# Reading a nanobody's interface with a ribonuclease P protein

The target was the ribonuclease P protein component from the Nitrospinae/Tectomicrobia group.

Target sequence: MRIRRGAEFALVLRKGRKRGNPLFTLHILRTEGAAVRLGVIASRGAGGAVQRNRAKRLLREAFRRLRPGLPPGLDMVAVAKRPLAEAGLSDVEGALRDALDRSGR

Starting nanobody, numbered sequentially along its chain: QVQLQESGGGLVQPGGSLRLSCAASGFDFSLKWNSWVRQAPGEGREWVSTIRTSTGAAYYADSVEGRFTIARDNVKNTLYLLMDSLKSDDTAVYYCARSPNPNPFSEDAYWGQGTQVTVSS

The two are predicted to dock like this:
């Protein structure tokens, strides 16, 4: 479920399509495998240690809720922004769903 | 009820500048987040910029960073977007939104009716 290797992060950040919102930037890369994976980056720009840990937890839990409905073959990286720590789980889930829905919200 | 009204749109040439305004009627302290969102014809809504009322911390989409500036006058209850170095890709209806959470696309957000910005030679 998680992207764990630095080279895999770099590939998604470099080649993935970007979707921005105030909570995070989502990079999305289609892959040939069946796996649907999320990597989360929360640097100091996303807040202090408490805020960064909360941002990671919220994004991972929102992803867990959405993952069953996603098509296979997705590698994604979410780059958290400072406002994410002030959001609730449903807000993060909504933002993640919107970023994955390209058809016009 | 909070009502939002955008203004300041218009026709400009590439490289030109505009200032958009969003006046709010009514006051709700829970609406801490102020955003600009745009929508080009036949396209989905695109987040542009957000500012937090109390801290003034501002955030921008990659596509506009360095060219656009969001600002808020808390006394006048008015949100601004200063747009410089405009490109044809910036052509859209621009909406302002206020919300109690950072996500302007949440169901709890209030939206204006929009102002048209057209960048063409």
């Amino acid at each position: 479920m998680r992207i764990r290797r630095g080279a895999e992060f770099a590939l998604v950040l470099r080649k993935g399509r970007k979707r921005g919102n105030p909570l995070f930037t989502l990079h999305i890369l289609r892959t040939e495998g069946a796996a649907v994976r999320l990597g989360v980056i929360a640097s100091r720009g996303a807040g202090g240690a408490v805020q960064r840990n909360r941002a990671k937890r919220l994004l991972r839990e929102a992803f867990r809720r959405l993952r069953p409905g996603l098509p296979p073959g997705l590698d994604m990286v979410a780059v958290a922004k400072r406002p994410l720590a002030e959001a609730g789980l449903s807000d993060v889930e909504g933002a993640l769903r919107d970023a994955l829905d390209r058809s016009g919200r | 009820q909070v009502q939002l009204q955008e203004s300041g749109g218009g026709l400009v040439q590439p490289g030109g500048s505009l200032r958009l305004s969003c006046a709010a009627s009514g006051f709700d302290f829970s609406l801490k987040w102020n955003s600009w969102v745009r929508q080009a014809p036949g396209e989905g809504r695109e987040w542009v910029s957000t500012i937090r009322t109390s801290t003034g911390a501002a955030y921008y989409a990659d596509s506009v960073e360095g060219r656009f500036t969001i600002a808020r006058d808390n006394v006048k209850n008015t949100l601004y977007l200063l747009m410089d170095s405009l490109k044809s890709d910036d052509t859209a209806v621009y909406y302002c939104a206020r919300s109690p959470n950072p996500n302007p696309f949440s169901e709890d957000a209030y939206w204006g009716q929009g102002t048209q910005v057209t960048v063409s030679s």

Every structure and binding outcome described here came from computational prediction, and none was measured.

## CDR1 and CDR2 at the target's Arg82, Pro83 and Glu86

The first variant changed the binder's tryptophan 33 to arginine. In the starting design, which served as the incumbent, this CDR1 residue lay against Pro83 and Glu86 on a target helix. Once arginine was introduced, the predicted interaction weakened greatly, and no reliable binding arrangement emerged. Arginine might have paired with the glutamate, but its charge was apparently no substitute for a broad ring against the proline.

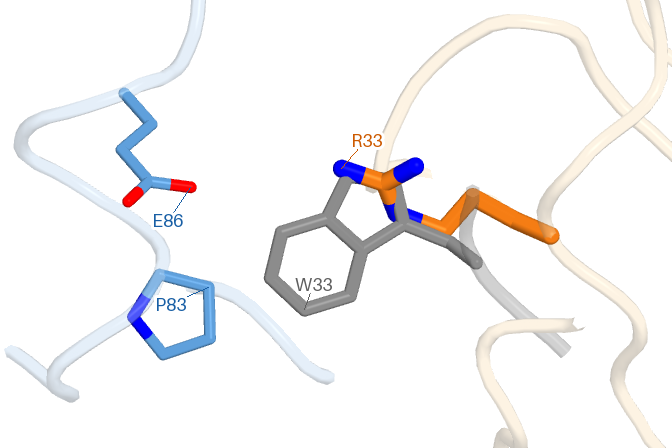
Tryptophan 33 to arginine, with the old side chain in gray, the new one in orange, and the target's Pro83 and Glu86 in blue. Only one of the repeated predictions is pictured each time, with dashes for its possible hydrogen bonds; the text follows the consensus of the predictions, so the two can differ.

Next came tyrosine 59 to lysine, in CDR2, where the tyrosine rested on the target's Arg82 and Pro83. The change rendered the binder far less sticky in the prediction, and its placement became uncertain. Lysine probably lost the ring's packing while bringing positive charge close to the target's Lys81 and Arg82.

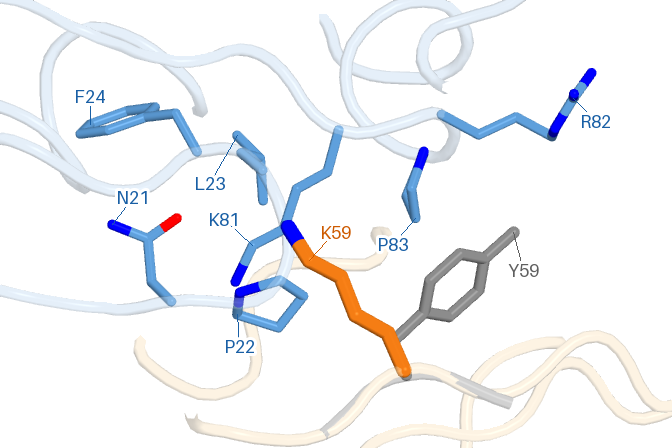
Tyrosine 59 to lysine, overlaid on the incumbent's pose near the target's Pro22, Lys81, Arg82 and Pro83.

Changing arginine 52 to tyrosine replaced a CDR2 residue that leaned on the target's Glu86 and formed a salt bridge with it. Here, predicted binding got much worse. The new contacts could not be established, but a neutral tyrosine cannot form a salt bridge, which made the missing charge pair a likely cause.

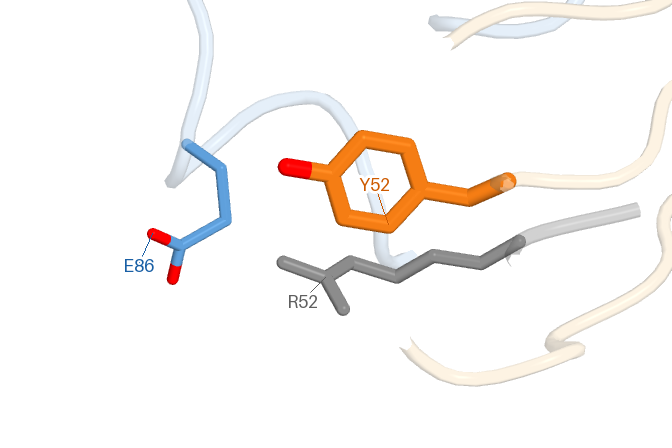
Arginine 52 to tyrosine beside the target's Glu86.

## The three CDRs around the target's helices and Pro22 loop

One variant combined tryptophan 33 to valine with proline 102 to tyrosine. Both original residues touched the target's Pro83 and Glu86, and the CDR3 proline also reached Leu23 and Ala87. With this pair, the binder was predicted to end up binding worse. No dependable complex was obtained. Shrinking one side chain could have left a gap, and enlarging the other could have caused crowding.

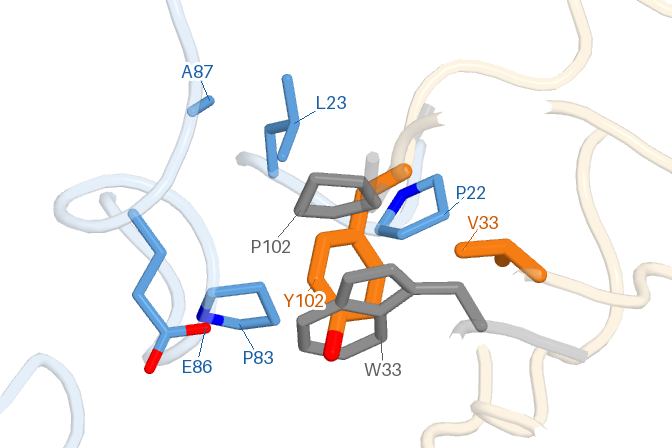
Tryptophan 33 to valine and proline 102 to tyrosine among the target's Leu23, Pro83, Glu86 and Ala87.

Tryptophan 33 to leucine was then paired with asparagine 101 to serine. The tryptophan covered the target's Pro83 and Glu86, while the CDR3 asparagine touched and hydrogen-bonded to Asp91. This variant's modelled grip was far looser than the incumbent's, with no trustworthy geometry to inspect. Leucine lacks a flat aromatic face and serine has a shorter reach than asparagine, so either could have contributed.

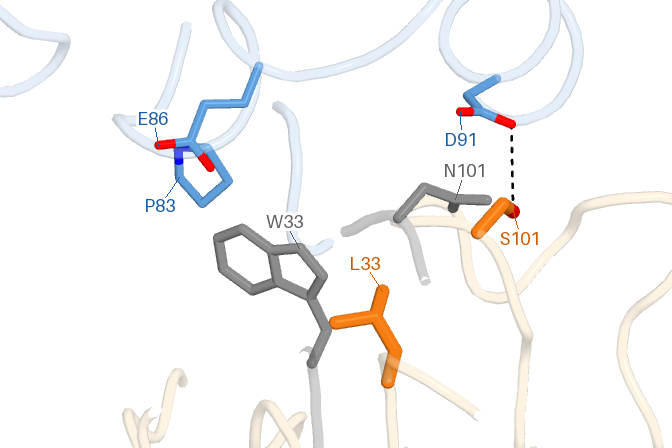
Tryptophan 33 to leucine and asparagine 101 to serine, with the target's Pro83, Glu86 and Asp91.

Within CDR2, threonine 50 to asparagine accompanied tyrosine 59 to isoleucine. The threonine sat against the target's Pro22, and the tyrosine against Arg82 and Pro83. Predicted engagement of the target waned sharply, leaving the binder's position unresolved. Both changes may have spoiled the fit to a proline ring, one through added polarity and the other through altered shape.

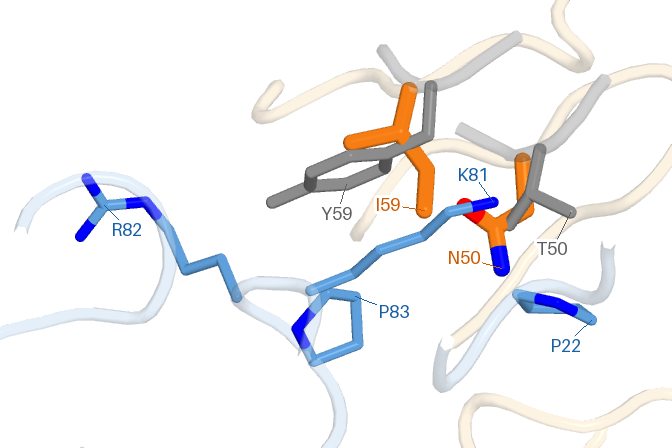
Threonine 50 to asparagine and tyrosine 59 to isoleucine near the target's Pro22, Arg82 and Pro83.

Tryptophan 33 to lysine and tyrosine 59 to tryptophan altered two binder rings that shared the target's Pro83 and also touched Glu86 and Arg82, respectively. Once both were introduced, the computed interaction weakened greatly, and no reliable structure resulted. A larger ring at position 59 apparently could not make up for losing the one at 33, and may have been harmful itself.

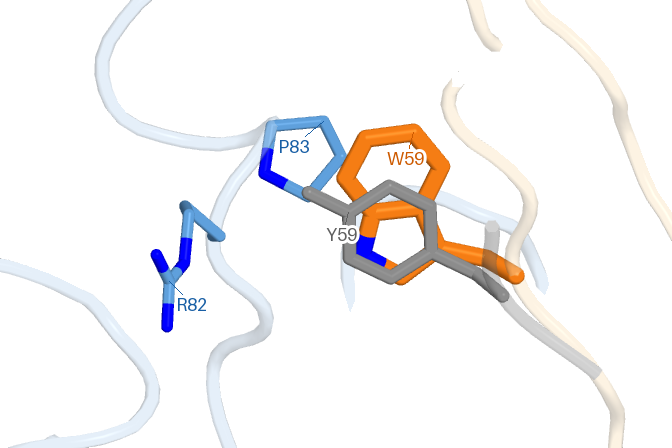
Tyrosine 59 to tryptophan beside the target's Arg82 and Pro83.

Arginine 52 to serine was tried with tyrosine 59 to asparagine, replacing the salt-bridge partner of the target's Glu86 and the ring against Arg82 and Pro83. Together they made the modelled binder much less sticky. Its contacts were too uncertain to read, but short, neutral side chains probably offered too little reach and surface.

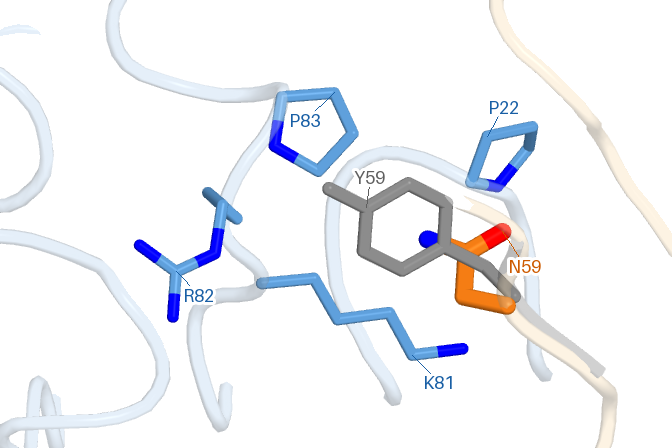
Tyrosine 59 to asparagine, with the target's Pro22, Lys81, Arg82 and Pro83.

Tryptophan 33 to serine was made alone, again at the contact with the target's Pro83 and Glu86. When it came to this change, predicted binding got far worse, and the binder could not be placed with confidence. Since small, neutral serine and long, charged arginine had each done badly alone, loss of the tryptophan's packing was the simplest shared explanation.

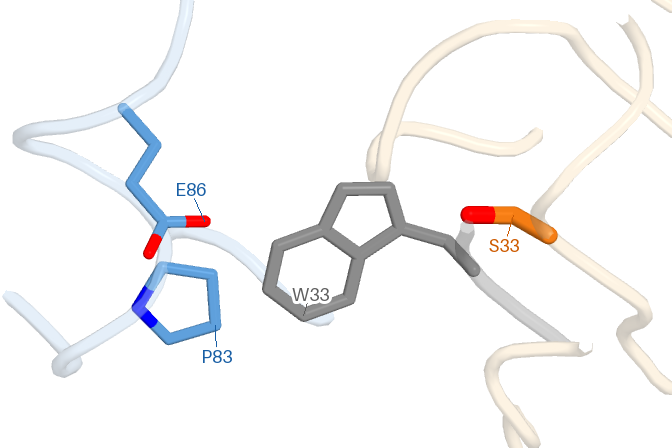
Tryptophan 33 to serine next to the target's Pro83 and Glu86.

Another variant joined tryptophan 33 to methionine with proline 102 to glycine. Between them, the old residues covered the target's Leu23, Pro83, Glu86 and Ala87. As for the outcome, the binder was expected to bind much worse, and no convincing complex formed. Both replacements were smaller and more flexible, which plausibly cost packing and rigidity, although their effects could not be separated.

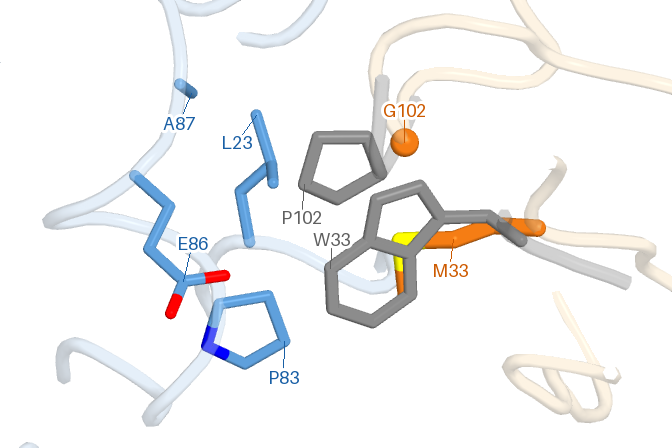
Tryptophan 33 to methionine and proline 102 to glycine, with the target's Leu23, Pro83, Glu86 and Ala87.

Lysine 32 to alanine trimmed a CDR1 side chain that only grazed the target's Glu86. The variant's predicted grip was looser than before, and its orientation was uncertain. So marginal a contact did not readily explain the loss, though the lysine may have supplied some longer-range attraction to the glutamate.

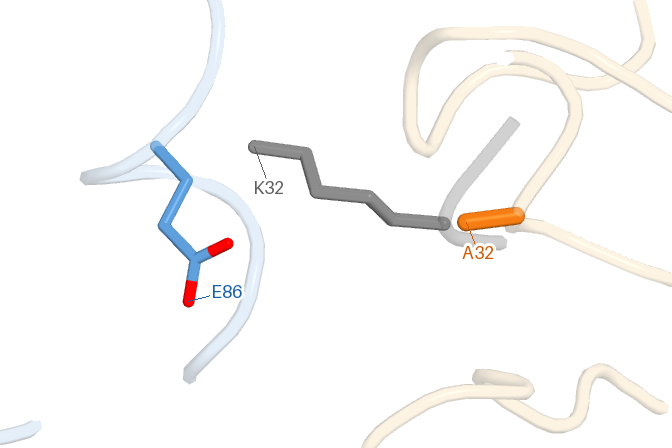
Lysine 32 to alanine near the target's Glu86.

## CDR3, the target's Asp91 helix and the periphery

Proline 102 to phenylalanine put a large aromatic group where the binder's compact ring nestled among the target's Leu23, Pro83, Glu86 and Ala87. Computed engagement waned steeply, with no credible arrangement of the two chains. The site probably suited proline's size and its constraint on the backbone, in keeping with the earlier variants containing tyrosine or glycine there. Why the pair containing tyrosine had suffered less remained unexplained.

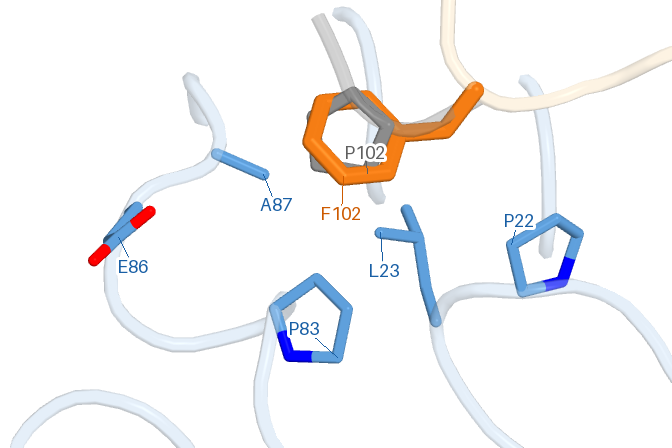
Proline 102 to phenylalanine among the target's Pro22, Leu23, Pro83, Glu86 and Ala87.

Asparagine 101 to aspartate came with proline 104 to glutamine. The asparagine hydrogen-bonded to the target's Asp91, and this second CDR3 proline lay on Pro22. Once the pair was introduced, the predicted interaction weakened greatly, so the starting design remained the incumbent. No new contacts could be trusted. Repulsion between the new aspartate and the target's Asp91 was a plausible cause, but the glutamine might also have contributed.

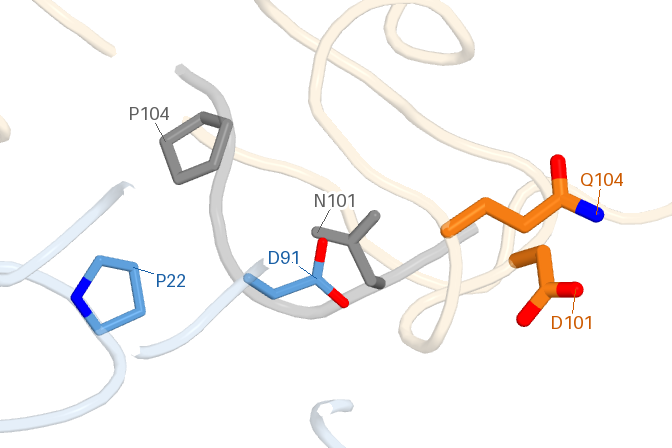
Asparagine 101 to aspartate and proline 104 to glutamine, overlaid on the incumbent's pose beside the target's Pro22 and Asp91.

Asparagine 103 to tyrosine enlarged a CDR3 residue that only brushed the target's Leu23, Asp91, Gly94 and Ala95. This rendered the binder far stickier in the prediction, and the variant became the incumbent. Tyr103 settled against the target's Leu23, Gly94 and Ala95 and hydrogen-bonded to Asp98, while the binder's Tyr59 lost its contact with the target's Arg82.

Glycine and alanine leave a helix surface low enough for a ring to lie close to the backbone. Tyrosine probably filled this underused space while reaching an acidic partner with its hydroxyl. Unlike the already snug position 102, this one seemed to have room for a large side chain.

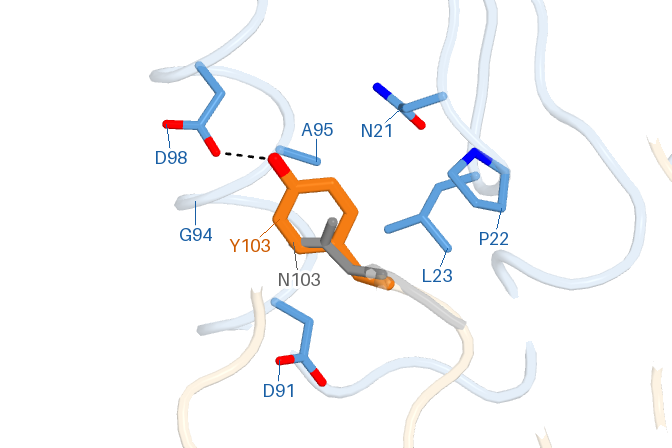
Asparagine 103 to tyrosine, with the target's Leu23, Asp91, Gly94, Ala95 and Asp98.

On that background, threonine 53 to valine was combined with asparagine 101 to threonine. The CDR2 threonine had no persistent target contact, and the asparagine by then touched the target's Asp91 without a hydrogen bond. Here, predicted binding got better, and both changes were carried forward.

Thr101 touched and hydrogen-bonded to the target's Asp91, whereas Val53 made no lasting contact. The binder's Tyr103 gained a hydrogen bond to the backbone of the target's Ala95 and lost the one to Asp98. Threonine's branched side chain may have held its hydroxyl in a useful orientation, but an indirect effect of the valine could not be excluded.

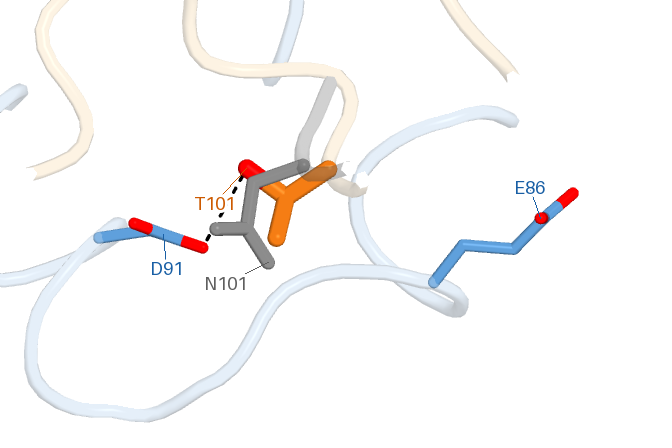
Asparagine 101 to threonine near the target's Glu86 and Asp91.

Phenylalanine 29 to serine, in CDR1, and glutamate 107 to proline, in CDR3, replaced two residues without consistent target contacts. With these changes, the binder was predicted to bind about as well as before, and the incumbent stayed. Neither new residue engaged the target. The binder's Tyr103 regained its hydrogen bond to the target's Asp98, showing that an extra modelled bond need not bring an overall gain.

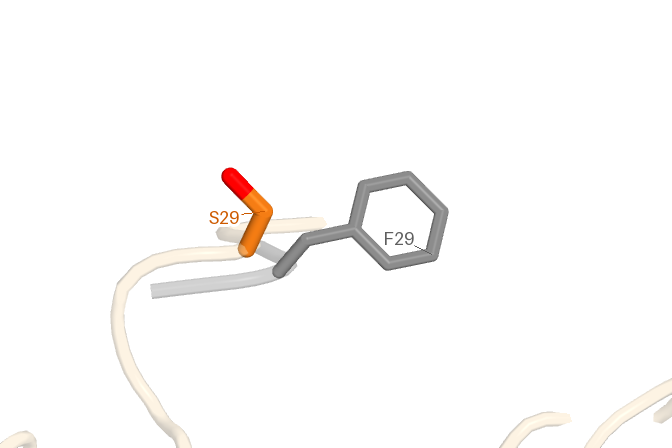
Phenylalanine 29 to serine, with no target residue close enough to be drawn.

Tyrosine 103 to lysine replaced the ring that, in the incumbent, lay on the target's Asp91, Gly94 and Ala95 and hydrogen-bonded to the backbone of the latter two. The variant's computed grip was far looser, and the tyrosine was kept. The lysine variant could not be placed reliably. Although the target's Asp91 and Asp98 might have welcomed a positive charge, this patch seemed to depend more on the tyrosine's ring and hydroxyl.

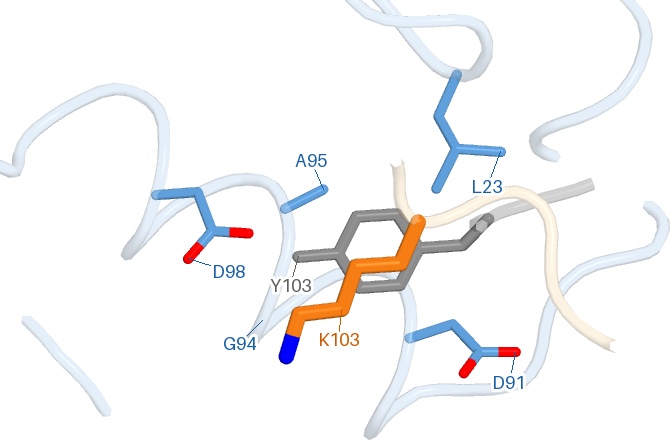
Tyrosine 103 to lysine among the target's Leu23, Asp91, Gly94, Ala95 and Asp98.

Proline 104 to valine was paired with glutamate 107 to proline. The old proline rested on the target's Pro22, while the glutamate had no regular partner on the target. Predicted engagement intensified, and this variant became the incumbent.

Neither Val104 nor Pro107 kept up a target contact, but the binder's Tyr103 now pressed against and hydrogen-bonded to the target's Asp98, giving up its bond to the Ala95 backbone. Moving a proline along CDR3 may have reshaped the loop favorably. The Asp98 bond alone was an insufficient explanation, since it had also appeared without benefit in the earlier Pro107 variant, and neither change was tested by itself.

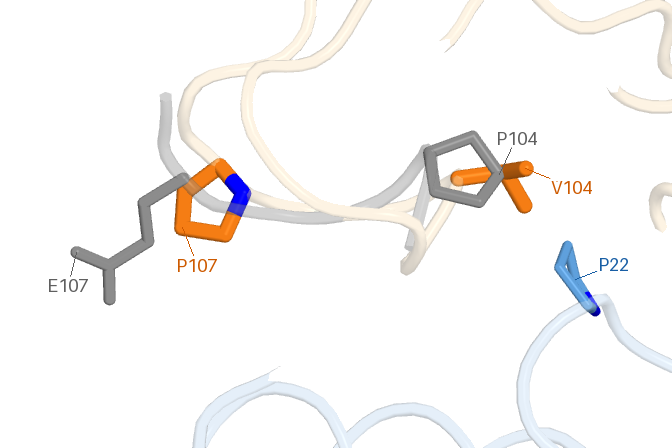
Proline 104 to valine and glutamate 107 to proline, with the target's Pro22.

## The interface as a whole

The best design carried threonine 53 to valine, asparagine 101 to threonine, asparagine 103 to tyrosine, proline 104 to valine and glutamate 107 to proline. It was predicted to bind far better than the starting nanobody, with a confidently modelled interface.

Final sequence: QVQLQESGGGLVQPGGSLRLSCAASGFDFSLKWNSWVRQAPGEGREWVSTIRVSTGAAYYADSVEGRFTIARDNVKNTLYLLMDSLKSDDTAVYYCARSPTPYVFSPDAYWGQGTQVTVSS

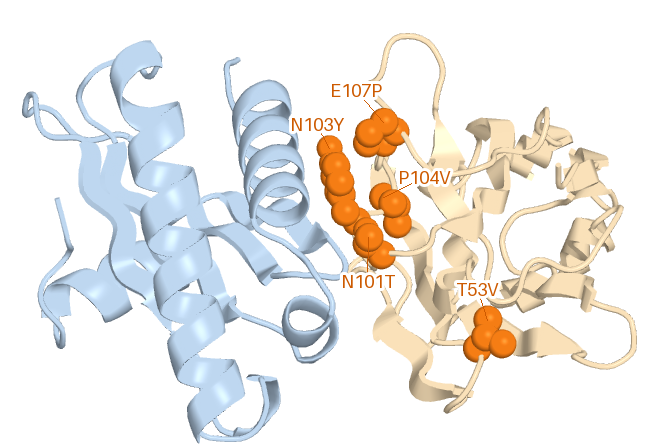
The final complex, with the target in pale blue, the binder in pale orange and the side chains that differ from the start as orange spheres.

Around the target's Pro83 and Glu86, the predictions favored keeping the binder's aromatic Trp33 and Tyr59, its compact Pro102 and its positively charged Arg52, with Lys32 nearby. The binder's Trp47 and Thr50 also rested on the target's Pro22, and its Asp62 formed a salt bridge with the target's Lys18, though none of these three was probed alone.

Along the target's helix from Asp91 to Asp98, the clearest preference was for tyrosine at binder position 103, lying over the target's Gly94 and Ala95. A neutral hydrogen-bond donor at binder position 101 appeared to suit the target's Asp91, although Thr101, like Val53, Val104 and Pro107, was supported only as part of a pair.

The predictions argued against trading the binder's rings at 33, 59 or 103 for positive charges, even beside acidic target residues. They also disfavored shrinking Trp33, removing the charge at 52 or 32, and putting a bulky ring at 102. What they favored was preserving the close-fitting contacts and adding aromatic surface where the binder had only skimmed the target's helix.